Q: The target is PduM, a bacterial microcompartment assembly protein from Salmonella typhimurium: MNGETLQRIVEEIVSRLHRRAQSTATLSVTQLRDADCPALFCQHASLRILLIDLPLLGQLADAETGDAAARKIHDALAFGIRVQLSLHSQLLPVIPVKKLARLPLVFTDEHGLPLVLHAGSVLSYRDVALLSRGRVVVHRKCIVTAMARDAANARNIQLIKQE

The starting binder is a nanobody: EVQLVESGGGLVQAGGSLRLFCAASGFTISRYVMSWLRQAPGKRREWVALITRSGIADYADSVKDRFTISRDNAKNTVSLQMNSLKPEDTAIYFCARIVDADEFLHEEGYAYWGQGTQVTVSS

Predicted starting complex, target first:
Amino acid sequence: MNGETLQRIVEEIVSRLHRRAQSTATLSVTQLRDADCPALFCQHASLRILLIDLPLLGQLADAETGDAAARKIHDALAFGIRVQLSLHSQLLPVIPVKKLARLPLVFTDEHGLPLVLHAGSVLSYRDVALLSRGRVVVHRKCIVTAMARDAANARNIQLIKQE
Amino acid sequence: EVQLVESGGGLVQAGGSLRLFCAASGFTISRYVMSWLRQAPGKRREWVALITRSGIADYADSVKDRFTISRDNAKNTVSLQMNSLKPEDTAIYFCARIVDADEFLHEEGYAYWGQGTQVTVSS
């Protein structure tokens, strides 16, 4: 193998890694359960999983791997894949917000609007000040300070307190 | 005093149907997320279904497409229609009011347990 052939191989590998780094696969939960993860993780640096239901969210919150989709999400995170989960906004009152907030996952609603899950017992100005759009979900017993509420209003960020 | 009373259980052959009822007193169910849980012999109570205040329902995978939870706010009741019953559905069924969404899969997320209603599915 001469130096020119080796250079072409190296340049092709670098090009493929660059394309992967900018590639996102979008899958339903059913498609994820059926997916060939080695192929999926080699081709994409990011995954978007559509419309997660409560049973799957509960398994993720409890770190359970009985569901194939839950196992594959954990595997993706362990492989360094950026994982985004979308869910219906009507489920926000009942999701395990504190447990989910501790996972390295990105959440959106069904329209792609960012969801920030707040695990703390207090939502303060600092928690809201860096946000530019979306919704913040706080658990039922979370105290929302007046400054946090004012900051959210100023930024058109909806605060959702769970039931 | 808050009370939940379950009824409608019984013995049924596999493939059959039952409808369970939960009557609430001492509070108005329209203000709460309500759930059904079940306890098989020798096991802890496990989540089966929930229904939100707005009427949105979700189900454990083992019962999805076979069970339907509903609420009747005027009668202050929750019901569970169970179709295509299997022997593994044999359990004591409880309705309960959610108190911690982070534990919605587990009995620790719920309160105000009644005595439950026995469902037995024969093969």
């Amino acid at each position: 193998m001469n130096g020119e052939t080796l250079q072409r191989i190296v340049e092709e590998i670098v090009s493929r890694l660059h394309r992967r780094a900018q590639s996102t696969a979008t899958l339903s939960v059913t498609q994820l359960r059926d997916a060939d993860c080695p192929a999926l993780f080699c081709q994409h640096a990011s995954l978007r999983i559509l419309l997660i239901d409560l049973p799957l969210l509960g398994q993720l919150a409890d770190a359970e791997t009985g569901d194939a989709a839950a196992r594959k999400i954990h595997d993706a995170l362990a492989f360094g894949i950026r994982v985004q989960l979308s869910l219906h906004s009507q489920l926000l009152p009942v999701i395990p917000v504190k447990k989910l907030a501790r996972l390295p996952l990105v959440f959106t609603d069904e329209h792609g609007l960012p969801l920030v899950l707040h695990a703390g017992s207090v939502l303060s100005y600092r928690d809201v000040a860096l946000l530019s759009r979306g919704r913040v979900v706080v658990h039922r017993k979370c105290i929302v300070t007046a400054m946090a509420r004012d900051a959210a209003n100023a930024r058109n960020i909806q605060l959702i307190k769970q039931e | 005093e808050v009370q939940l009373v379950e009824s409608g259980g019984g013995l049924v052959q596999a493939g059959g149907s039952l409808r369970l009822f939960c009557a609430a007193s001492g509070f108005t169910i329209s203000r709460y997320v309500m759930s059904w849980l079940r306890q098989a012999p020798g096991k802890r109570r496990e989540w089966v279904a929930l229904i939100t205040r707005s009427g949105i329902a979700d189900y454990a995978d083992s019962v999805k497409d076979r069970f339907t939870i509903s609420r009747d706010n005027a009668k202050n009741t929750v019901s569970l229609q169970m179709n295509s019953l299997k022997p593994e559905d044999t359990a004591i069924y409880f309705c309960a009011r959610i108190v911690d969404a982070d534990e919605f899969l587990h009995e620790e997320g719920y309160a105000y347990w009644g005595q439950g209603t026995q469902v037995t599915v024969s093969s």

How does it sit?

A: All structures and outcomes here are predictions, untested by experiment. Numbering runs sequentially along each chain, without an antibody scheme.

In the binder's CDR3 loop, Asp102 hydrogen-bonds to the backbone of target Val97, Lys98 and Lys99, while Phe104 rests on target Leu54, Gly58 and Pro96. CDR2 reaches target Leu54, Gln90 and Glu163, and binder Val33 in CDR1 meets target Val94 and Glu163.

Q: What happens with Arg53→Thr and Leu105→Met in the binder?

A: Arg53 forms a salt bridge with target Glu163, and Leu105 lies against target Gly58. Predicted binding is improved, and this becomes the baseline for further substitutions. Thr53 has no lasting contact and Met105 still meets Gly58, so the contacts leave the gain unexplained.

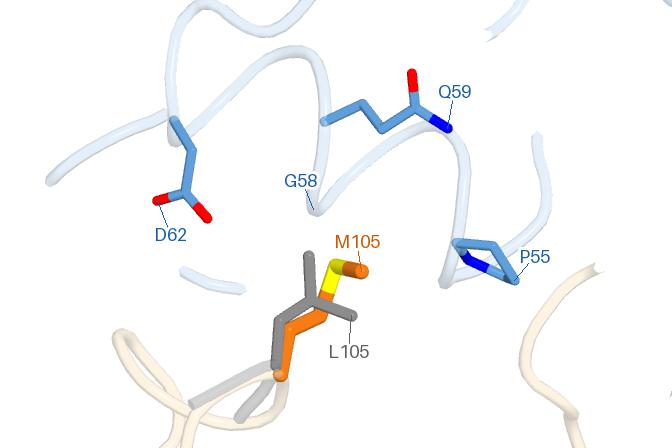
Leu105→Met near target Pro55, Gly58, Gln59 and Asp62, with the old side chain gray, the new one orange and target residues blue. Throughout, dashed lines are the polar contacts of just the one model drawn; the text follows the consensus of the predictions, so the two can differ.

Q: What about Asp58→Arg, Ile98→Phe and Asp102→Ile?

A: Asp58 touches target Leu54 and Pro55, Ile98 grazes target Val94, and Asp102 holds the target backbone. Predicted affinity is far lower, so the baseline stays. No reliable pose emerges. Isoleucine's side chain cannot make aspartate's hydrogen bonds, which is one plausible cause.

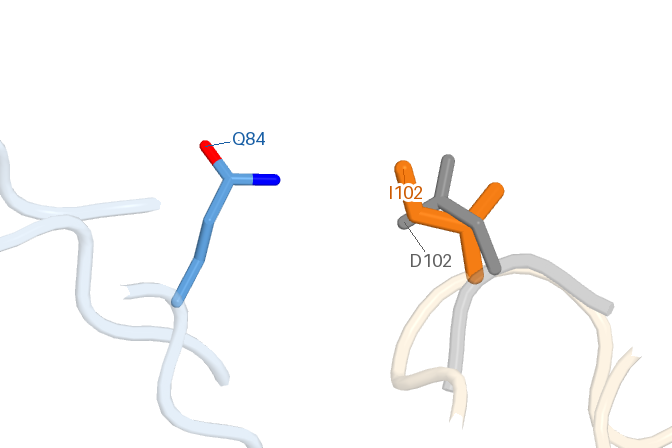
Asp102→Ile, shown with target Gln84.

Q: And Asp58→Phe with Ala101→Pro?

A: Asp58 hydrogen-bonds to the backbone of target Leu54 but sits near the like charge of target Asp53. Ala101 touches target Val94. The pair is predicted to stabilize the complex and joins the baseline.

Phe58 nestles against target Leu54, Gln90, Leu91 and Val94, while Pro101 makes only glancing contacts. Binder Thr53 gains a hydrogen bond to target Glu163, though binder Lys64 loses its salt bridge to Asp53. Replacing a repelled charge with a ring on a largely hydrophobic patch probably helps, but proline may contribute too.

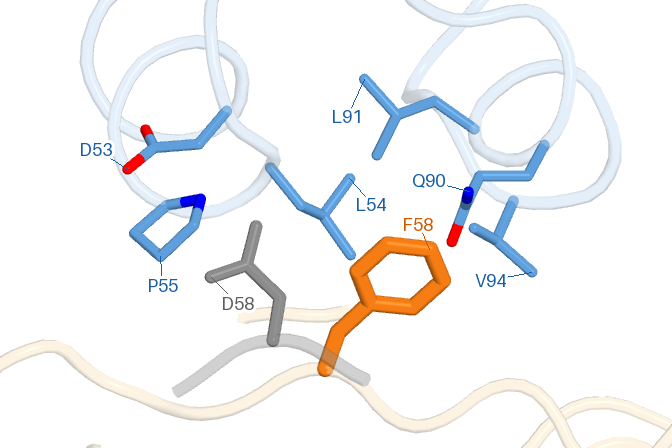
Asp58→Phe among target Asp53, Leu54, Gln90, Leu91 and Val94.

Q: How do Tyr59→Leu, Pro101→Arg and Asp102→His fare?

A: Tyr59 brushes target Pro55, Pro101 skims target Val94 and its surroundings, and Asp102 bonds to the target backbone from Val97 to Lys99. Predicted binding is greatly reduced, and none is kept.

Arg101 gains a salt bridge to target Glu163 but approaches the positive target Arg140, and binder Val33 and Thr53 lose their hold on Glu163. His102 retains only part of the hydrogen bonding. Either disruption could outweigh the new bridge.

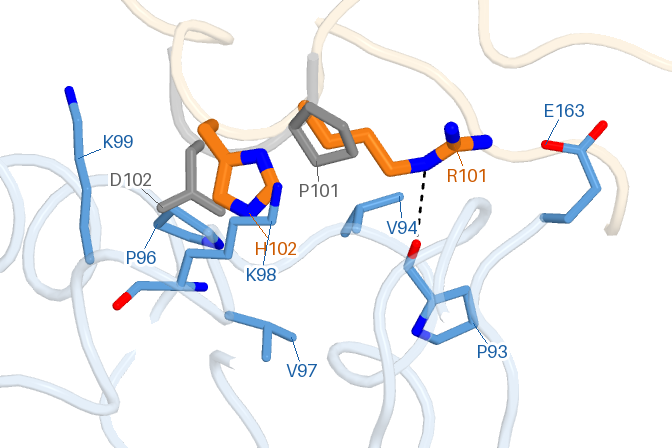
Asp102→His and Pro101→Arg with target Pro93, Val94, Pro96 through Lys99, and Glu163.

Q: What comes of Thr52→Lys with Asp102→Met?

A: Thr52 lightly touches target Val94 and Glu163, while Asp102 sits against target Pro96 through Lys99. This trial underperforms badly in silico and is dropped. The binder lands elsewhere, with Lys52 at target Glu11 and Ser15, and Met102 on target Ile13 and Leu17. Losing the aspartate may release it from the original site.

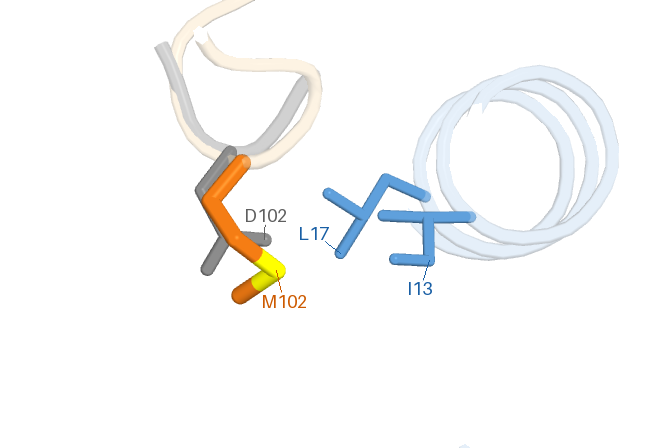
Asp102→Met, shown with target Ile13 and Leu17.

Q: What about Ile29→Phe, Arg31→Glu and Thr52→Arg?

A: Neither Ile29 nor Arg31 touches the target consistently, and Thr52 only skims target Val94 and Glu163. Predicted affinity is higher, and all three enter the baseline.

Arg52 forms a salt bridge with target Glu163, hydrogen-bonds to the backbone of target Gln90 and lies along target Pro93 and Val94. Phe29 makes no regular contact. Glu31 grazes target Arg140, against which binder Tyr32 now rests. Better charge matching at either site may help, though the contributions cannot be separated.

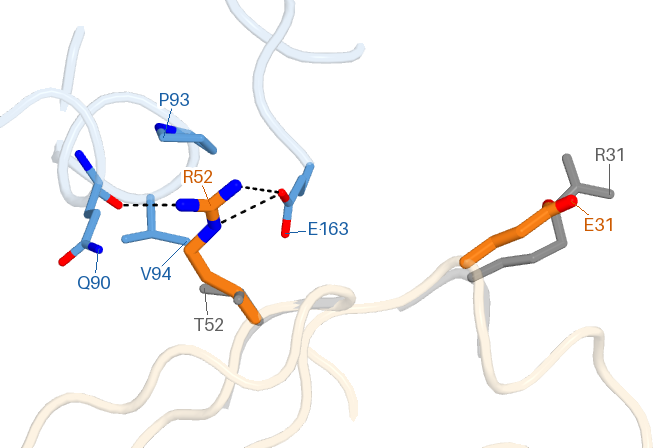
Thr52→Arg and Arg31→Glu with target Gln90, Pro93, Val94 and Glu163.

Q: And Asp102→Leu with Phe104→Val?

A: Asp102 bonds to the target backbone, and Phe104 covers target Leu54, Gly58 and Pro96. The pair is predicted to destabilize the complex severely, so the baseline stands. The binder's placement is uncertain, plausibly because the hydrogen bonds and the aromatic packing disappear together.

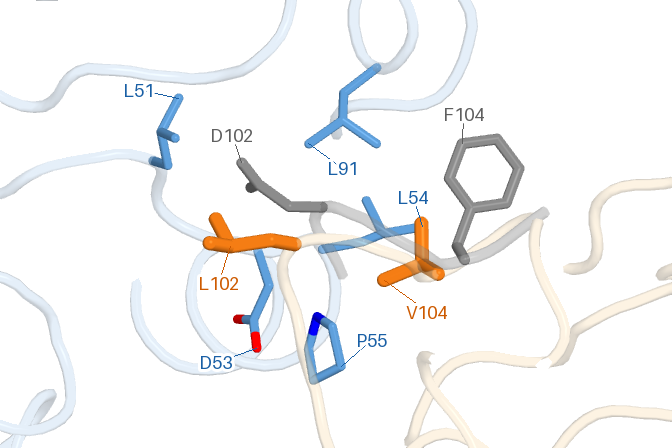
Asp102→Leu and Phe104→Val with target Leu51, Asp53, Leu54, Pro55 and Leu91.

Q: What do the reversions Arg52→Thr and Pro101→Ala do?

A: Arg52 spans target Gln90, Pro93, Val94 and Glu163, and Pro101 has faint contacts around target Val94. Predicted binding is essentially unchanged, and the baseline is retained.

Thr52 hardly reaches the target, Ala101 rests on Val94, and binder Asp100 gains a salt bridge to target Lys98. Either that compensates, or the arginine matters less than its contacts suggest.

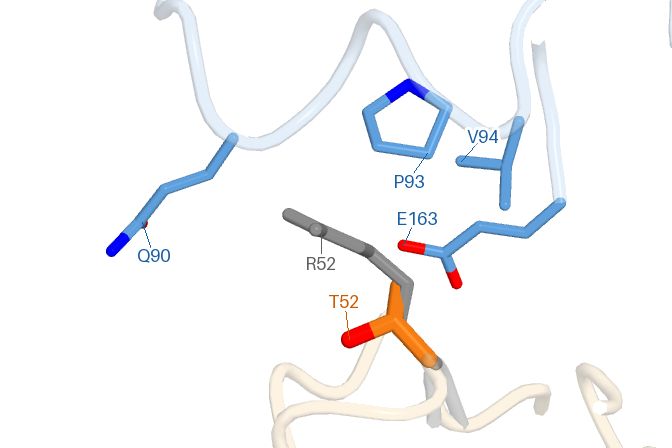
Arg52→Thr beside target Gln90, Pro93, Val94 and Glu163.

Q: How about Glu31→Trp and Val33→Arg?

A: Glu31 just reaches target Arg140, and Val33 sits against target Val94 and Glu163. These substitutions are predicted to weaken binding sharply and are discarded. There is no dependable pose to interpret, but a long, charged arginine may not fit valine's place, and tryptophan adds bulk of its own.

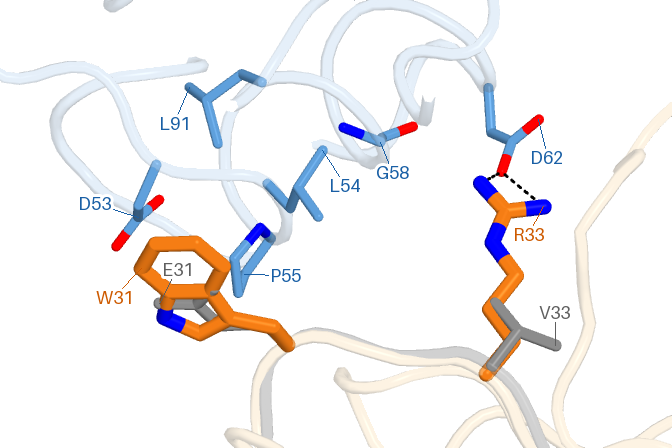
Glu31→Trp and Val33→Arg with target Asp53, Leu54, Pro55, Gly58, Asp62 and Leu91.

Q: What if the arginine moves along by one, through Arg52→Thr and Thr53→Arg?

A: Both old residues engage target Glu163, Arg52 by a salt bridge and Thr53 by hydrogen bonds. Predicted affinity is slightly lower, so the swap is not adopted.

Arg53 takes over the bridge, but Thr52 does not reach target Gln90 or Pro93, and binder Tyr32 loses its packing against target Arg140. The surviving bridge may limit the cost.

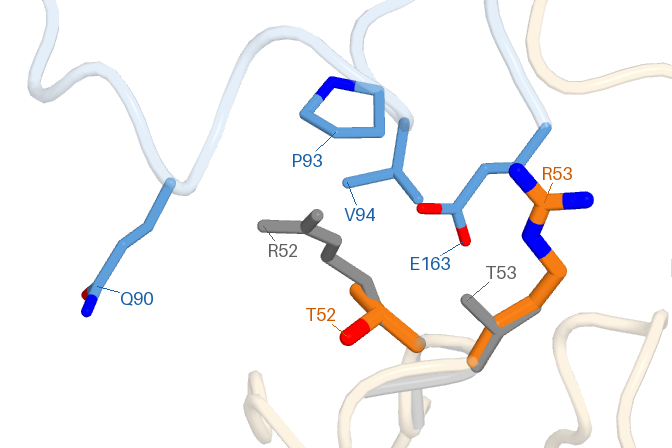
Arg52→Thr and Thr53→Arg near target Gln90, Pro93, Val94 and Glu163.

Q: What follows from Phe104→Ser and Met105→Asn?

A: Both old side chains lie on target Gly58, and Phe104 also meets target Leu54 and Pro96. Predicted binding is much reduced, leaving the baseline in place.

Neither new residue keeps a stable contact, and the pose shifts, bringing binder Arg44 against target Arg33 and Asp67. Small polar side chains probably cover this nonpolar surface poorly.

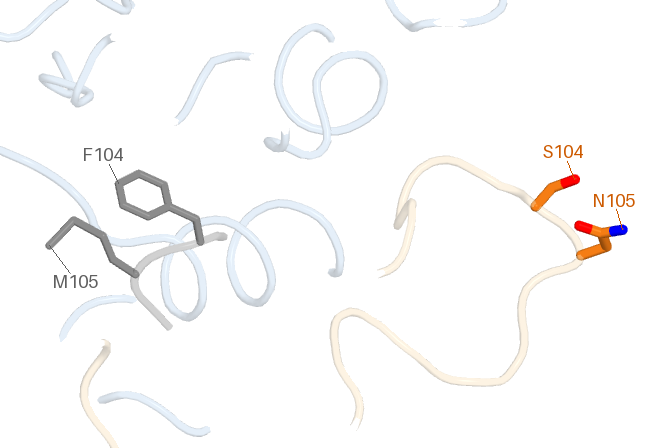
The binder substitutions Phe104→Ser and Met105→Asn.

Q: And Arg52→Asn, Pro101→Met and Met105→Ser?

A: Arg52 bridges to target Glu163, Pro101 brushes the target around Val94, and Met105 touches target Gly58. The variant performs about equally in silico and is not carried forward.

Asn52 contacts Glu163, Met101 rests on Val94, and Ser105 grazes target Asp62. Since a polar residue is tolerated at binder position 105 here, losing Phe104 looks the likelier cause of the previous trial's drop.

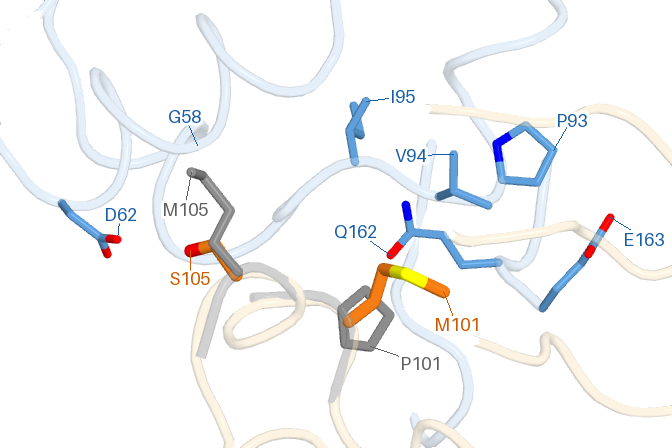
Pro101→Met and Met105→Ser with target Gly58, Asp62, Val94 and Glu163.

Q: What do Ile98→Leu and Glu103→Asp change?

A: Ile98 has no persistent target contact. Glu103 forms a salt bridge with target Lys99 while lying near the like-charged target Asp62. Predicted affinity stays about level, and the baseline remains.

Leu98 likewise stays clear, and Asp103 keeps both the attraction and the repulsion, as might be expected of such conservative substitutions. A few added contacts elsewhere bring no evident benefit.

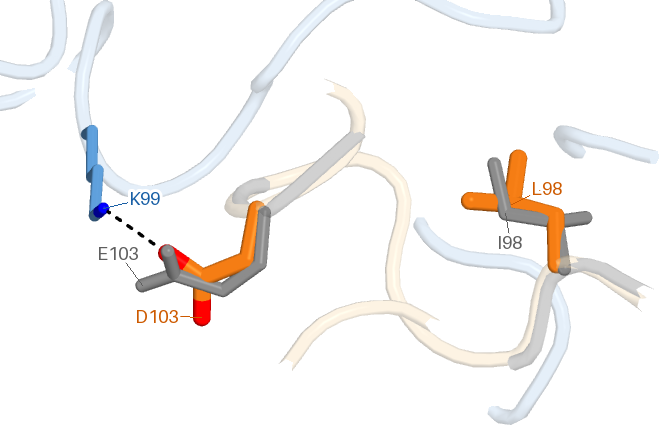
Glu103→Asp and Ile98→Leu, shown with target Lys99.

Q: What about Arg52→Thr with Glu103→Tyr?

A: Each old residue makes a salt bridge, Arg52 to target Glu163 and Glu103 to target Lys99. Predicted binding is roughly unchanged, so neither substitution is kept.

Thr52 makes only light contact, and Tyr103 leans on Lys99. Binder Asp100 gains a bridge to target Lys98, and the backbone of binder Asp102 bonds to Lys99. Both original bridges seem dispensable, perhaps because these contacts compensate.

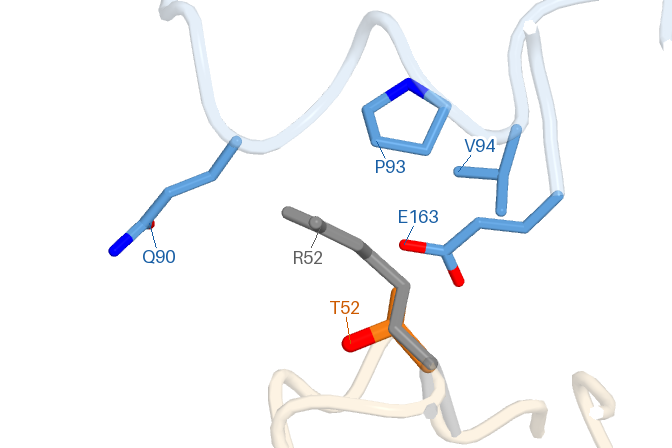
Arg52→Thr with target Gln90, Pro93, Val94 and Glu163.

Q: How do Tyr32→Gln, Ile56→Glu and Phe104→Ile do?

A: Tyr32 rests on target Arg140, Ile56 on target Gln90, and Phe104 on target Leu54, Gly58 and Pro96. The combination underperforms in silico and is set aside.

Gln32 scarcely reaches Arg140, Glu56 still meets Gln90, and Ile104 contacts target Val94 instead of the ring's partners. Hydrophobicity alone may be insufficient at binder position 104, though the other substitutions could share the blame.

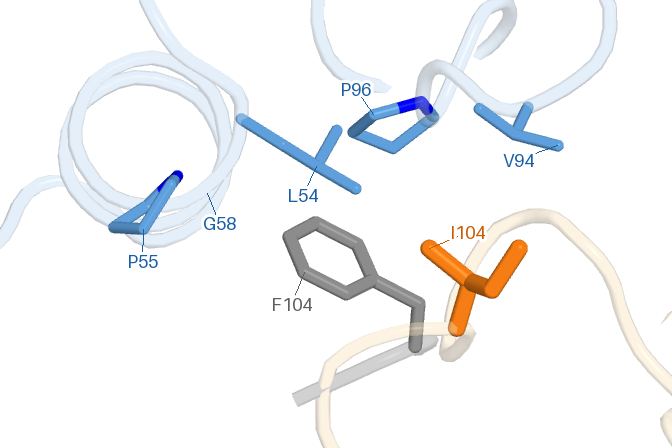
Phe104→Ile among target Leu54, Pro55, Gly58, Val94 and Pro96.

Q: And Tyr59→Phe, Asp102→Ile and His106→Arg?

A: Tyr59 skims target Pro55, Asp102 bonds to the target backbone, and His106 hydrogen-bonds to target Asp62. Together the substitutions are predicted to weaken binding greatly, and the baseline holds. No trustworthy pose results. The drop matches every other trial replacing Asp102, although none changes it alone.

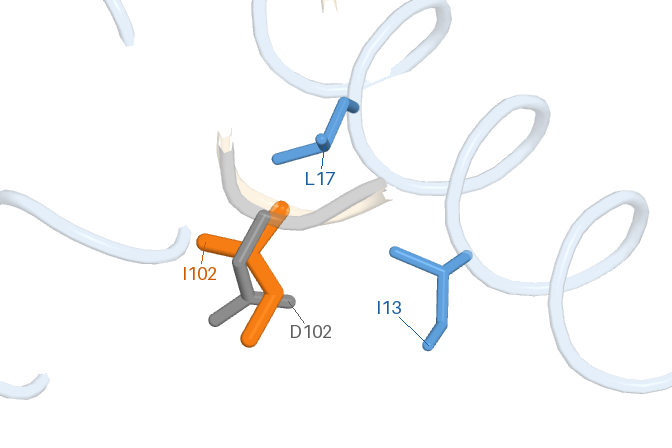
Asp102→Ile, shown with target Ile13 and Leu17.

Q: Which design comes out best overall?

A: It carries Ile29→Phe, Arg31→Glu, Thr52→Arg, Arg53→Thr, Asp58→Phe, Ala101→Pro and Leu105→Met. It far outperforms the starting design in silico, and its interface is confidently modelled.

Its sequence is: EVQLVESGGGLVQAGGSLRLFCAASGFTFSEYVMSWLRQAPGKRREWVALIRTSGIAFYADSVKDRFTISRDNAKNTVSLQMNSLKPEDTAIYFCARIVDPDEFMHEEGYAYWGQGTQVTVSS

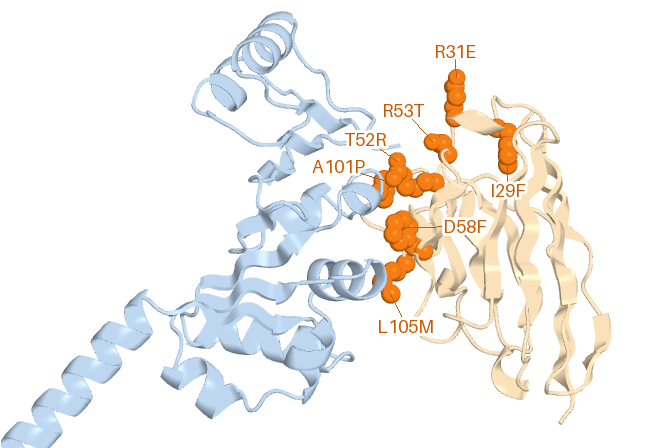
The whole final complex, with the target pale blue, the binder pale orange and side chains that differ from the start as orange spheres.

Q: What does this target want from a binder?

A: The predictions most consistently favor aspartate at binder position 102 and phenylalanine at 104. The small carboxylate accepts hydrogen bonds from the helical backbone of target Val97 to Lys99, and the ring covers target Leu54, Gly58 and Pro96. They also favor a design with an aromatic residue at binder position 58, against target Leu54, Leu91 and Val94, and a compact hydrophobic one at binder position 33. Because substitutions always come in groups, each assignment is an inference.

Around this core there is more freedom. Binder Arg52 and Thr53 suit target Glu163, but designs with threonine or asparagine at 52 can do about as well. Binder positions 101, 103 and 105 also accept several side chains.

The predictions argue against replacing binder Asp102 with a hydrophobic residue or histidine, shrinking Phe104, or putting arginine at binder positions 33, 58 or 101. They favor preserving the backbone hydrogen bonds and aromatic packing over adding salt bridges.